The target is a calcium-binding protein from Bacteroidota, or possibly one domain of it.

Target sequence: MNTKDIEQRIENIIEDKSLNVNSANLKRYLDFIKANIELPHRVTGIESDFTYTEYGNKTPDGDKVFEIVGYEENIEDFSNIFAKVKCTDSNKEIFALQLFEFKSLEASSKEGQILADYSYWIEEYL

Starting nanobody, numbered sequentially along the chain: QVQLVESGGGLVQAGGSLRLSCAASGIDYRFYVMGWYRQAPGKERELVAGIILGSGYAYYADSVKGRFTISRDNAKNTVYLQMNSLKPEDTAVYYCAARRIRRDREIYWGQGTQVTVSS

Here is the predicted structure of the unmutated complex.
């Protein structure tokens, strides 16, 4: 419940008080992510089950673990950052999935905060 | 307002195929997961398949893996369910569902479309 703190951290990263989601600001955020989160980085949080709130408090695929192994560099084709991820319990397939869909497996870490702030930014401002 | 309109249901012989469509309005595909549930008489509504629209990541109930394929066309805000090798057990009302990722865990439902598979 500290959205002022979240937005101040985002503003500091992207150097733009408006918090607009645009190519320049996304690149600044991505550069910050690359500088502060070592890869591979374990993430989770893909929500794939529609029964979560109406039929129970579960997110069956929310526990599926992926590793971020890279990022899509062509931000102009998308309105947000895509991560290159692989599932840790399957074969070698790499997916390009929207970064804001994930949360760090280390949610309390600095890395966890950076990814959570990014997801907040995209959800609120895009 | 989010609105979902299903089409493509009908009667089909076992072993046949159907393609369901769900057109969505009032959504921004980058923030939504869409999918299909089904409900046979006297049974609970169950997941069939889903797709995260922005990413294209798809998932399936075990009972339909290898037979059903979910896909999307984000330019039309539409998802499709290709149902092959249909069995009488697939007989149900099929409901399109949509939910916004991360916040507002509300699920929006279509009116449903009947699929009947005869032996």
């Amino acid at each position: 419940m500290n959205t002022k703190d979240i937005e101040q951290r985002i503003e500091n990263i992207i150097e733009d008080k408006s918090l607009n989601v645009n190519s320049a600001n996304l690149k600044r955020y991505l550069d910050f992510i690359k500088a502060n989160i070592e890869l591979p980085h374990r993430v989770t949080g893909i929500e794939s089950d529609f029964t979560y709130t109406e039929y129970g408090n579960k997110t069956p695929d929310g526990d599926k673990v992926f590793e971020i192994v890279g990022y899509e560099e062509n931000i102009e084709d998308f309105s947000n950052i895509f991560a290159k991820v692989k599932c840790t319990d399957s074969n070698k397939e790499i997916f390009a999935l929207q970064l804001f869909e994930f949360k760090s497996l280390e949610a309390s870490s600095k890395e966890g905060q950076i990814l959570a702030d990014y997801s907040y930014w995209i959800e609120e401002y895009l | 307002q989010v609105q979902l309109v299903e089409s493509g249901g009908g009667l089909v012989q076992a072993g046949g195929s159907l393609r369901l469509s769900c057109a969505a309005s009032g959504i921004d595909y980058r923030f939504y997961v869409m999918g299909w549930y089904r409900q046979a008489p006297g049974k609970e509504r169950e997941l069939v398949a889903g797709i995260i629209l922005g990413s294209g990541y798809a998932y399936y109930a075990d009972s339909v893996k290898g037979r059903f394929t979910i896909s999307r066309d984000n330019a039309k805000n539409t998802v499709y369910l290709q149902m092959n090798s249909l069995k009488p057990e697939d007989t149900a009302v099929y409901y399109c569902a949509a939910r916004r990722i991360r916040r507002d865990r509300e699920i929006y439902w279509g009116q449903g479309t009947q699929v009947t598979v005869s032996s």

Every structure we discuss, and every change in binding, is a computational estimate rather than a measurement.

We begin with G54S+S55T in CDR2. Basically, this pair pushes predicted binding sharply downward. The binder's Gly54 only grazes the target's Phe82 and Gln98, while its Ser55 rests against Leu97 and hydrogen-bonds to Glu101 and the Gln98 backbone. The variant yields no reliable model of the complex. Threonine's extra methyl might disturb those bonds, but either mutation could be responsible.

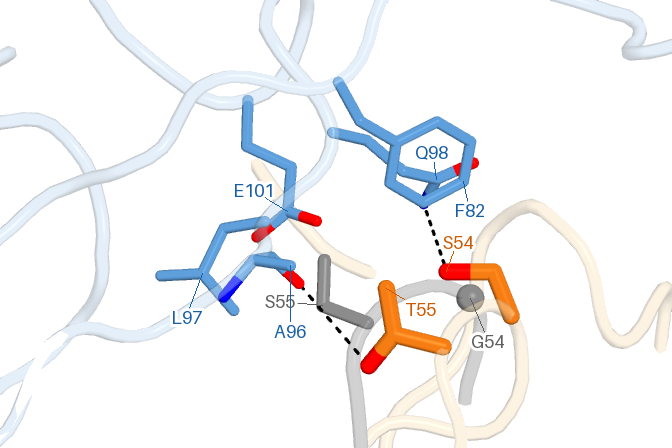
G54S+S55T near the target's Phe82, Leu97, Gln98 and Glu101, with old side chains in gray, new ones in orange and target residues in blue. Throughout, dashed lines are the polar contacts of just the one model drawn; the description keeps to bonds found in a majority of the models.

Next is V33D in CDR1, which we flag for a large predicted loss of affinity. Val33 lies against the target's Phe50, and with aspartate there, no convincing binding mode emerges. A carboxylate is probably a poor neighbor for that greasy ring, especially on an already acidic surface.

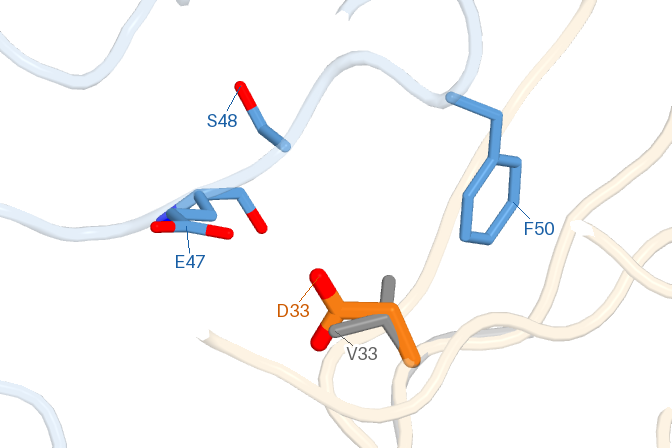
V33D, overlaid on the earlier pose, beside the target's Glu47, Ser48 and Phe50.

In the G35R+R102Q variant, the predicted bond with the target is much weaker than in the baseline. Gly35, in CDR1, just brushes the target's Phe50. Arg102, in CDR3, leans on the target's Phe100 and forms a salt bridge with Glu123. We get no dependable pose, and the cause could be added bulk at one site, lost charge at the other, or both.

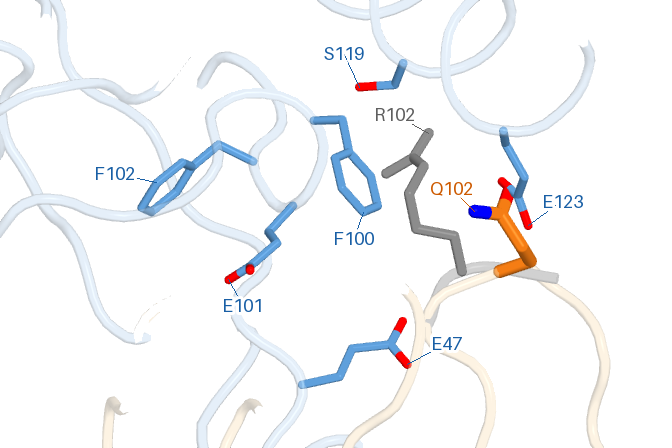
R102Q, overlaid on the earlier pose, near the target's Phe100, Glu101 and Glu123.

Now take R102N alone. Its predicted effect is that binding gets far weaker. Again the complex cannot be placed with confidence, and this time a single mutation accounts for it. Asparagine is short and neutral, so it presumably neither covers the target's Phe100 nor replaces the salt bridge to Glu123.

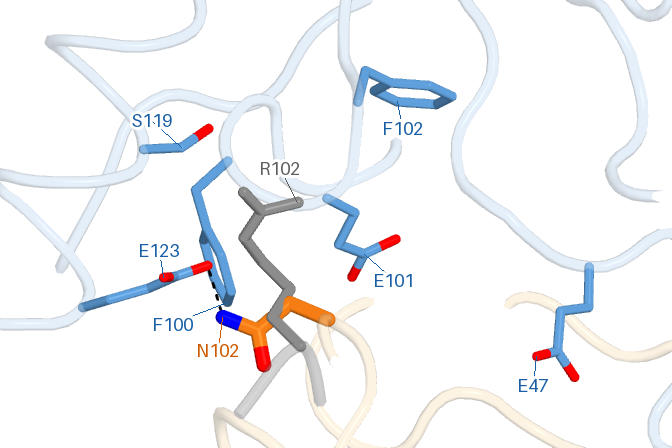
R102N with the target's Phe100, Glu101 and Glu123.

Then comes F31Y+R102N, which pushes computed binding steeply down and leaves no trustworthy pose. The binder's Phe31, in CDR1, sits against a hydrophobic patch made of Phe100, Ile122 and Leu126. Since R102N does comparable damage alone, we learn little about adding a hydroxyl there. Our baseline is still the starting sequence.

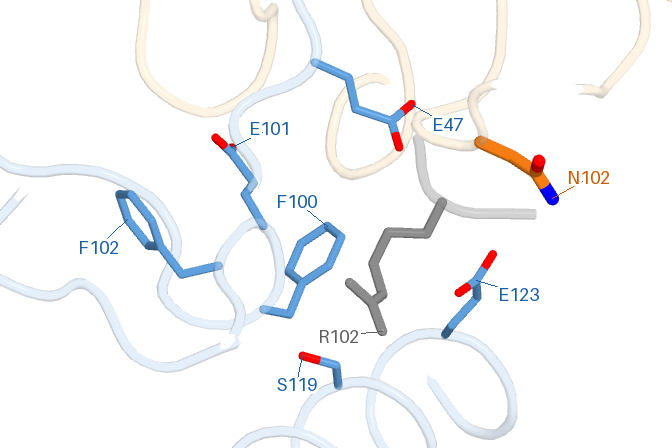
R102N, overlaid on the earlier pose, facing the target's Phe100, Ser119 and Glu123.

We return to CDR2 for Y59V, and flag a predicted gain in affinity. Tyrosine here touches the target's Ser48, whereas valine meets Glu47 and Phe50. The neighbors respond too: the binder's Ile52 reaches Phe50, and its Tyr57 now contacts Glu47 and hydrogen-bonds to it. The smaller side chain seems to let the whole loop sit more snugly. Y59V enters the baseline.

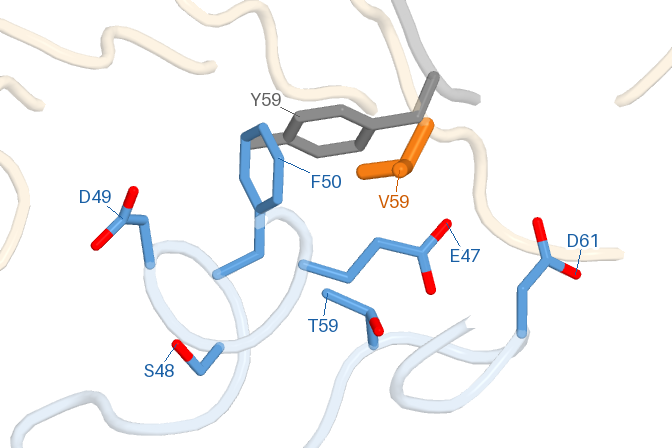
Y59V near the target's Glu47, Ser48 and Phe50.

With I101Q+R102M in CDR3, modelled binding is far weaker than in that baseline. The binder's Ile101 nestles against Asp49, Phe100 and Glu101. Its Arg102, besides the packing and the salt bridge, now hydrogen-bonds to the Phe100 backbone and, through its own backbone, to Asp49. The variant has no credible pose. Methionine offers length without charge, and glutamine makes a hydrophobic contact polar, so both are plausible suspects.

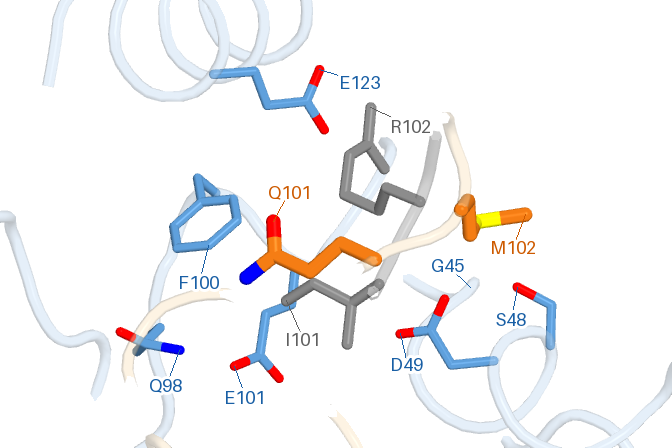
I101Q+R102M, overlaid on the earlier pose, near the target's Asp49, Phe100, Glu101 and Glu123.

The expected effect of S55A+R103Y is a large drop in binding. Alanine lacks the hydroxyl that the binder's Ser55 offers to Gln98 and Glu101. Tyrosine lacks the charge with which Arg103, in CDR3, pairs with the target's Glu124 while hydrogen-bonding to the Glu123 backbone. No clear pose appears, and we cannot apportion the blame.

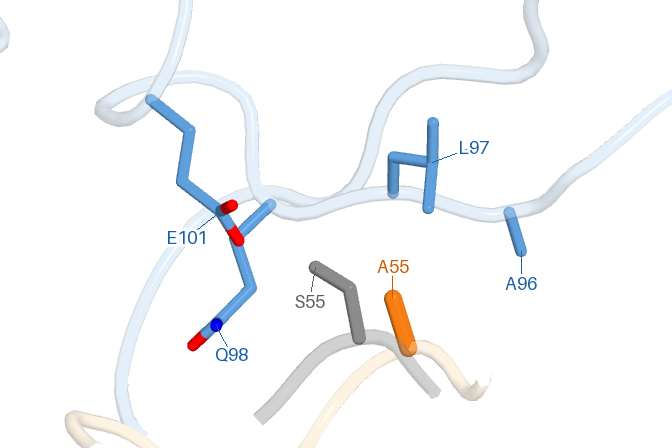
S55A beside the target's Leu97, Gln98 and Glu101.

Over in CDR1, R30I moves predicted binding upward. The binder gives up arginine's hydrogen bond to the target's Ser79, but keeps its backbone bond to Gln98 and its contact with Leu126, and the isoleucine adds Phe100. Elsewhere, binder Ile52 picks up Glu101 and binder Tyr57 picks up Phe95, while Trp109 lets go of the target's Glu54. A compact hydrophobic residue apparently suits the edge of this patch. We carry R30I forward.

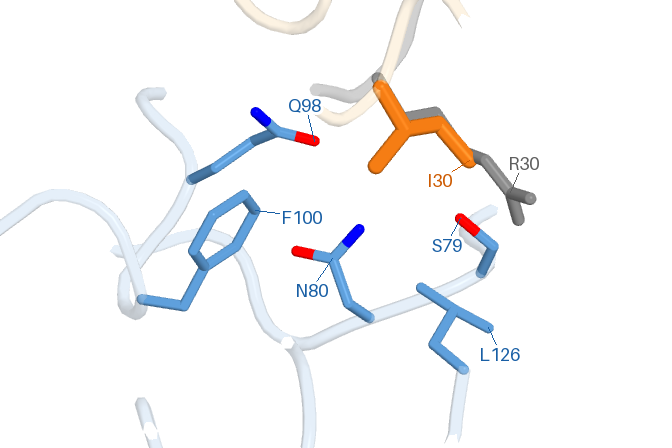
R30I with the target's Ser79, Gln98, Phe100 and Leu126.

For G54N+V59Y, we flag a large computed loss of affinity. The new Asn54 does lie against the target's Gln98 and hydrogen-bond to it. But the restored Tyr59 hardly reaches Glu47 and Phe50, and the binder loses Ile52's contact with Phe50, Tyr57's bond to Glu47 and Arg99's bond to the Asp49 backbone. This largely undoes what Y59V brought, which points to the tyrosine, though the two mutations are not separated here.

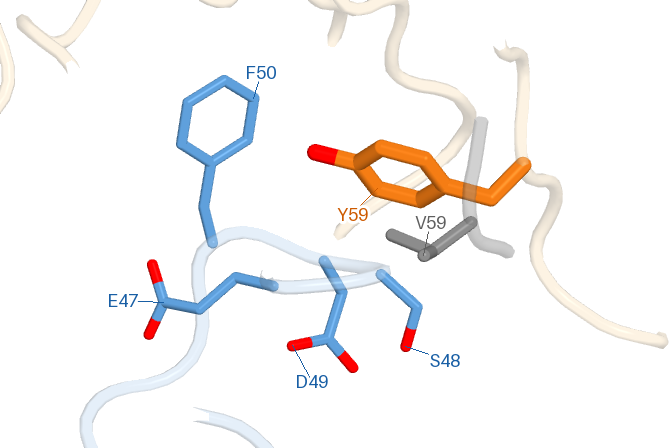
V59Y near the target's Glu47, Asp49 and Phe50.

The Y29S+I101L variant is computed to bind more weakly than the baseline. In CDR1, neither Tyr29 nor Ser29 makes lasting contact with the target. In CDR3, leucine touches the same target residues as isoleucine: Asp49, Phe100 and Glu101. So the contacts don't explain this one.

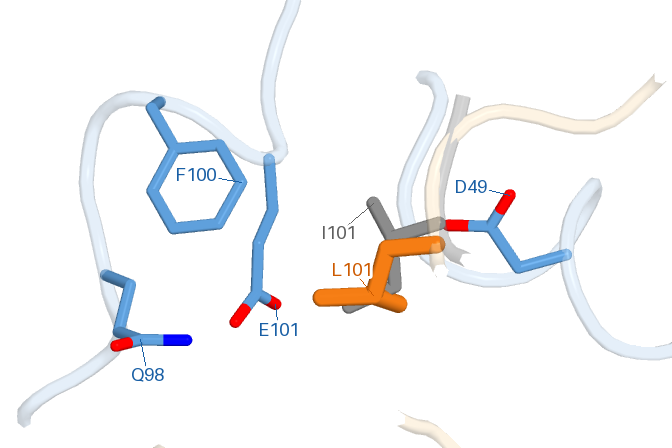
I101L against the target's Asp49, Phe100 and Glu101.

The predicted consequence of S55F is that binding gets much weaker. In the baseline, the binder's Ser55 touches Leu97 and hydrogen-bonds to Glu101, and with phenylalanine we get no reliable complex. The ring cannot make that bond and may not fit. Threonine and alanine also fared badly here, although in company, so both serine's size and its hydroxyl may matter.

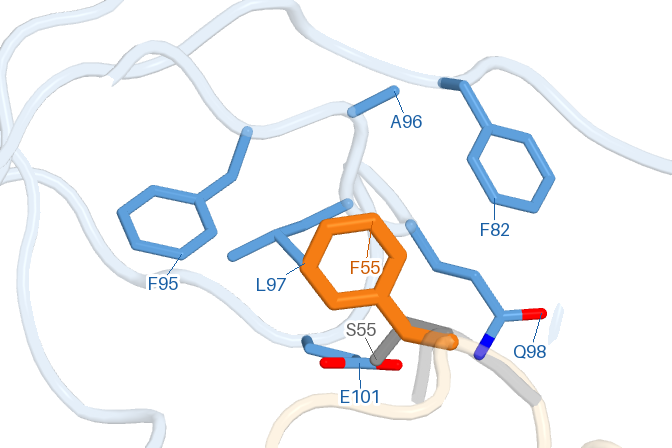
S55F, overlaid on the earlier pose, near the target's Phe95, Leu97 and Glu101.

Now consider I101A+R105L, both in CDR3. Together they drive predicted binding well down. Alanine keeps only the target's Phe100, losing Asp49 and Glu101, and neither Arg105 nor Leu105 holds a steady contact. The binder shifts, taking its Phe31 off Ile122, its Tyr57 off Ile46 and its framework Arg45 off the target's Tyr55. Lost bulk at position 101 is the more obvious explanation, but removing a positive charge could contribute.

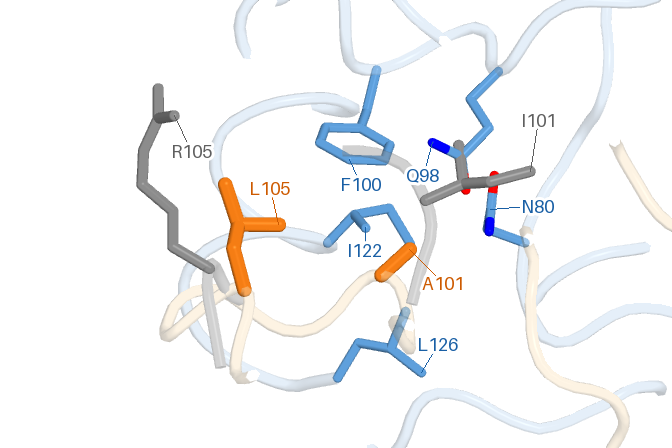
I101A+R105L, with the old binder overlaid on the new pose, near the target's Phe100, Ile122 and Leu126.

Y57R in CDR2 raises a flag for a major predicted loss of affinity. Tyr57 spreads across the target's Ile46, Glu47, Phe50, Phe66, Phe95 and Leu97, and hydrogen-bonds to Glu47. Arginine retains only Phe95 and Leu97, and the binder's Ile52 slips off Glu101. Even on an acidic target, a positive charge seems no substitute for a broad ring in a mostly hydrophobic site.

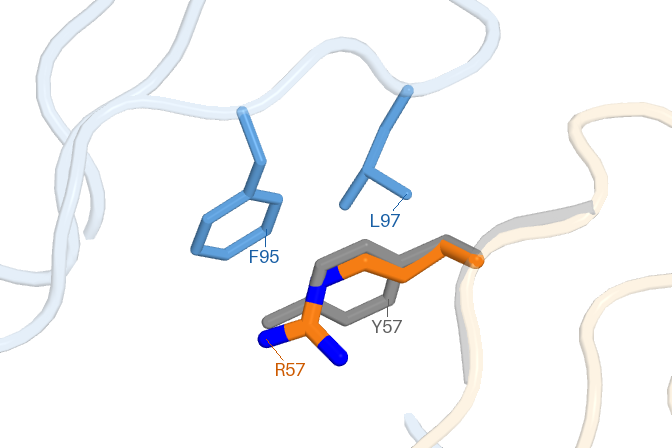
Y57R, with the old binder overlaid on the new pose, beside the target's Phe95 and Leu97.

In the G54N+I107N variant, the modelled bond with the target is stronger than in the baseline. Asn54 again packs against the target's Gln98 and hydrogen-bonds to it, where glycine scarcely made contact. In CDR3, Ile107 rests on the target's Thr53, while Asn107 only skims Tyr52, Thr53 and Glu54. The binder's Trp109 regains Glu54, and its Ile30 loses Phe100.

The new hydrogen bond is an attractive explanation, but Asn54 also made it in the Tyr59 variant, which fared poorly, and neither mutation is tested alone. Both join the baseline.

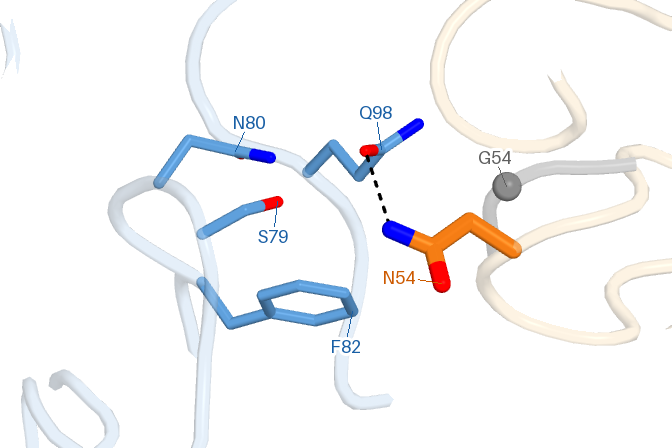
G54N with the target's Phe82 and Gln98.

We turn to M34T in CDR1, whose expected effect is that binding gets far weaker. Methionine and threonine alike only graze the target's Phe50. Yet the pose moves: the binder's Ile52 leaves Phe50, and its Arg45 loses both packing and a hydrogen bond with the target's Tyr55. This position usually points into a nanobody's core, so the mutation may disturb the support beneath the binding loops.

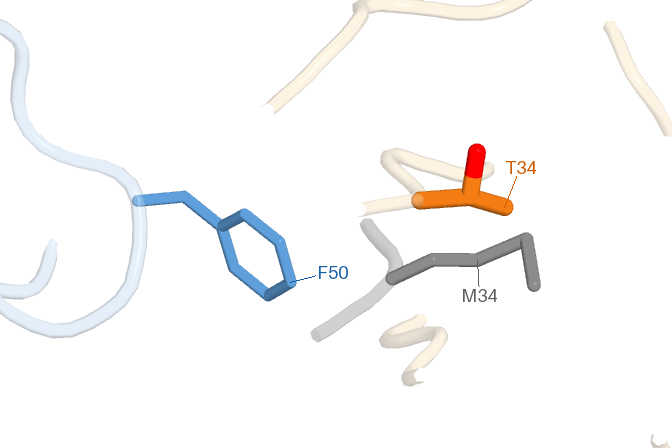
M34T near the target's Phe50.

The best design overall therefore carries R30I+G54N+Y59V+I107N. It is predicted to bind far better than the starting nanobody, though its modelled interface is only moderately confident.

Final sequence: QVQLVESGGGLVQAGGSLRLSCAASGIDYIFYVMGWYRQAPGKERELVAGIILNSGYAVYADSVKGRFTISRDNAKNTVYLQMNSLKPEDTAVYYCAARRIRRDRENYWGQGTQVTVSS

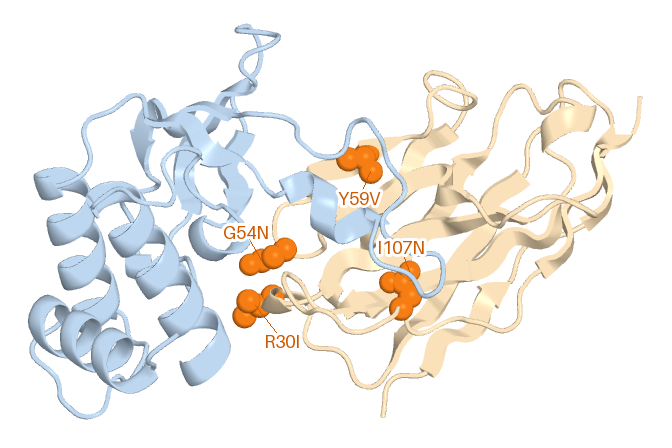
The final complex, with the target in pale blue, the binder in pale orange and the side chains that differ from the start as orange spheres.

So what does this target want? The predictions favor hydrophobic cover for its exposed rings. Around the target's Phe50, that means Val33, Ile52 and a compact Val59 on the binder, with Tyr57 spanning the neighboring patch and bonding to Glu47. Around the target's Phe100, it means Phe31 and Ile101, with isoleucine preferred to arginine at nearby position 30.

They also favor precisely placed polar groups. The binder's Arg102 supplies reach and a positive charge for Glu123, and every variant replacing it fares much worse. Serine remains the choice at binder position 55, although its hydrogen bonds are absent from the final model. Asn54 offers a bond to the target's Gln98, with support only alongside Asn107 and Val59. In the framework, Tyr37 bonds to the target's Phe50 backbone, and Arg45 and Trp109 hold its Tyr55, though none of these is varied.

Finally, the predictions argue against an acid at binder position 33, arginine at 57, bulky rings at 55 or 59, and threonine in place of Met34. The binder's Asp62 and Glu106 remain close to the like charges of the target's Asp61 and Glu54, and whether relieving that would help is untested.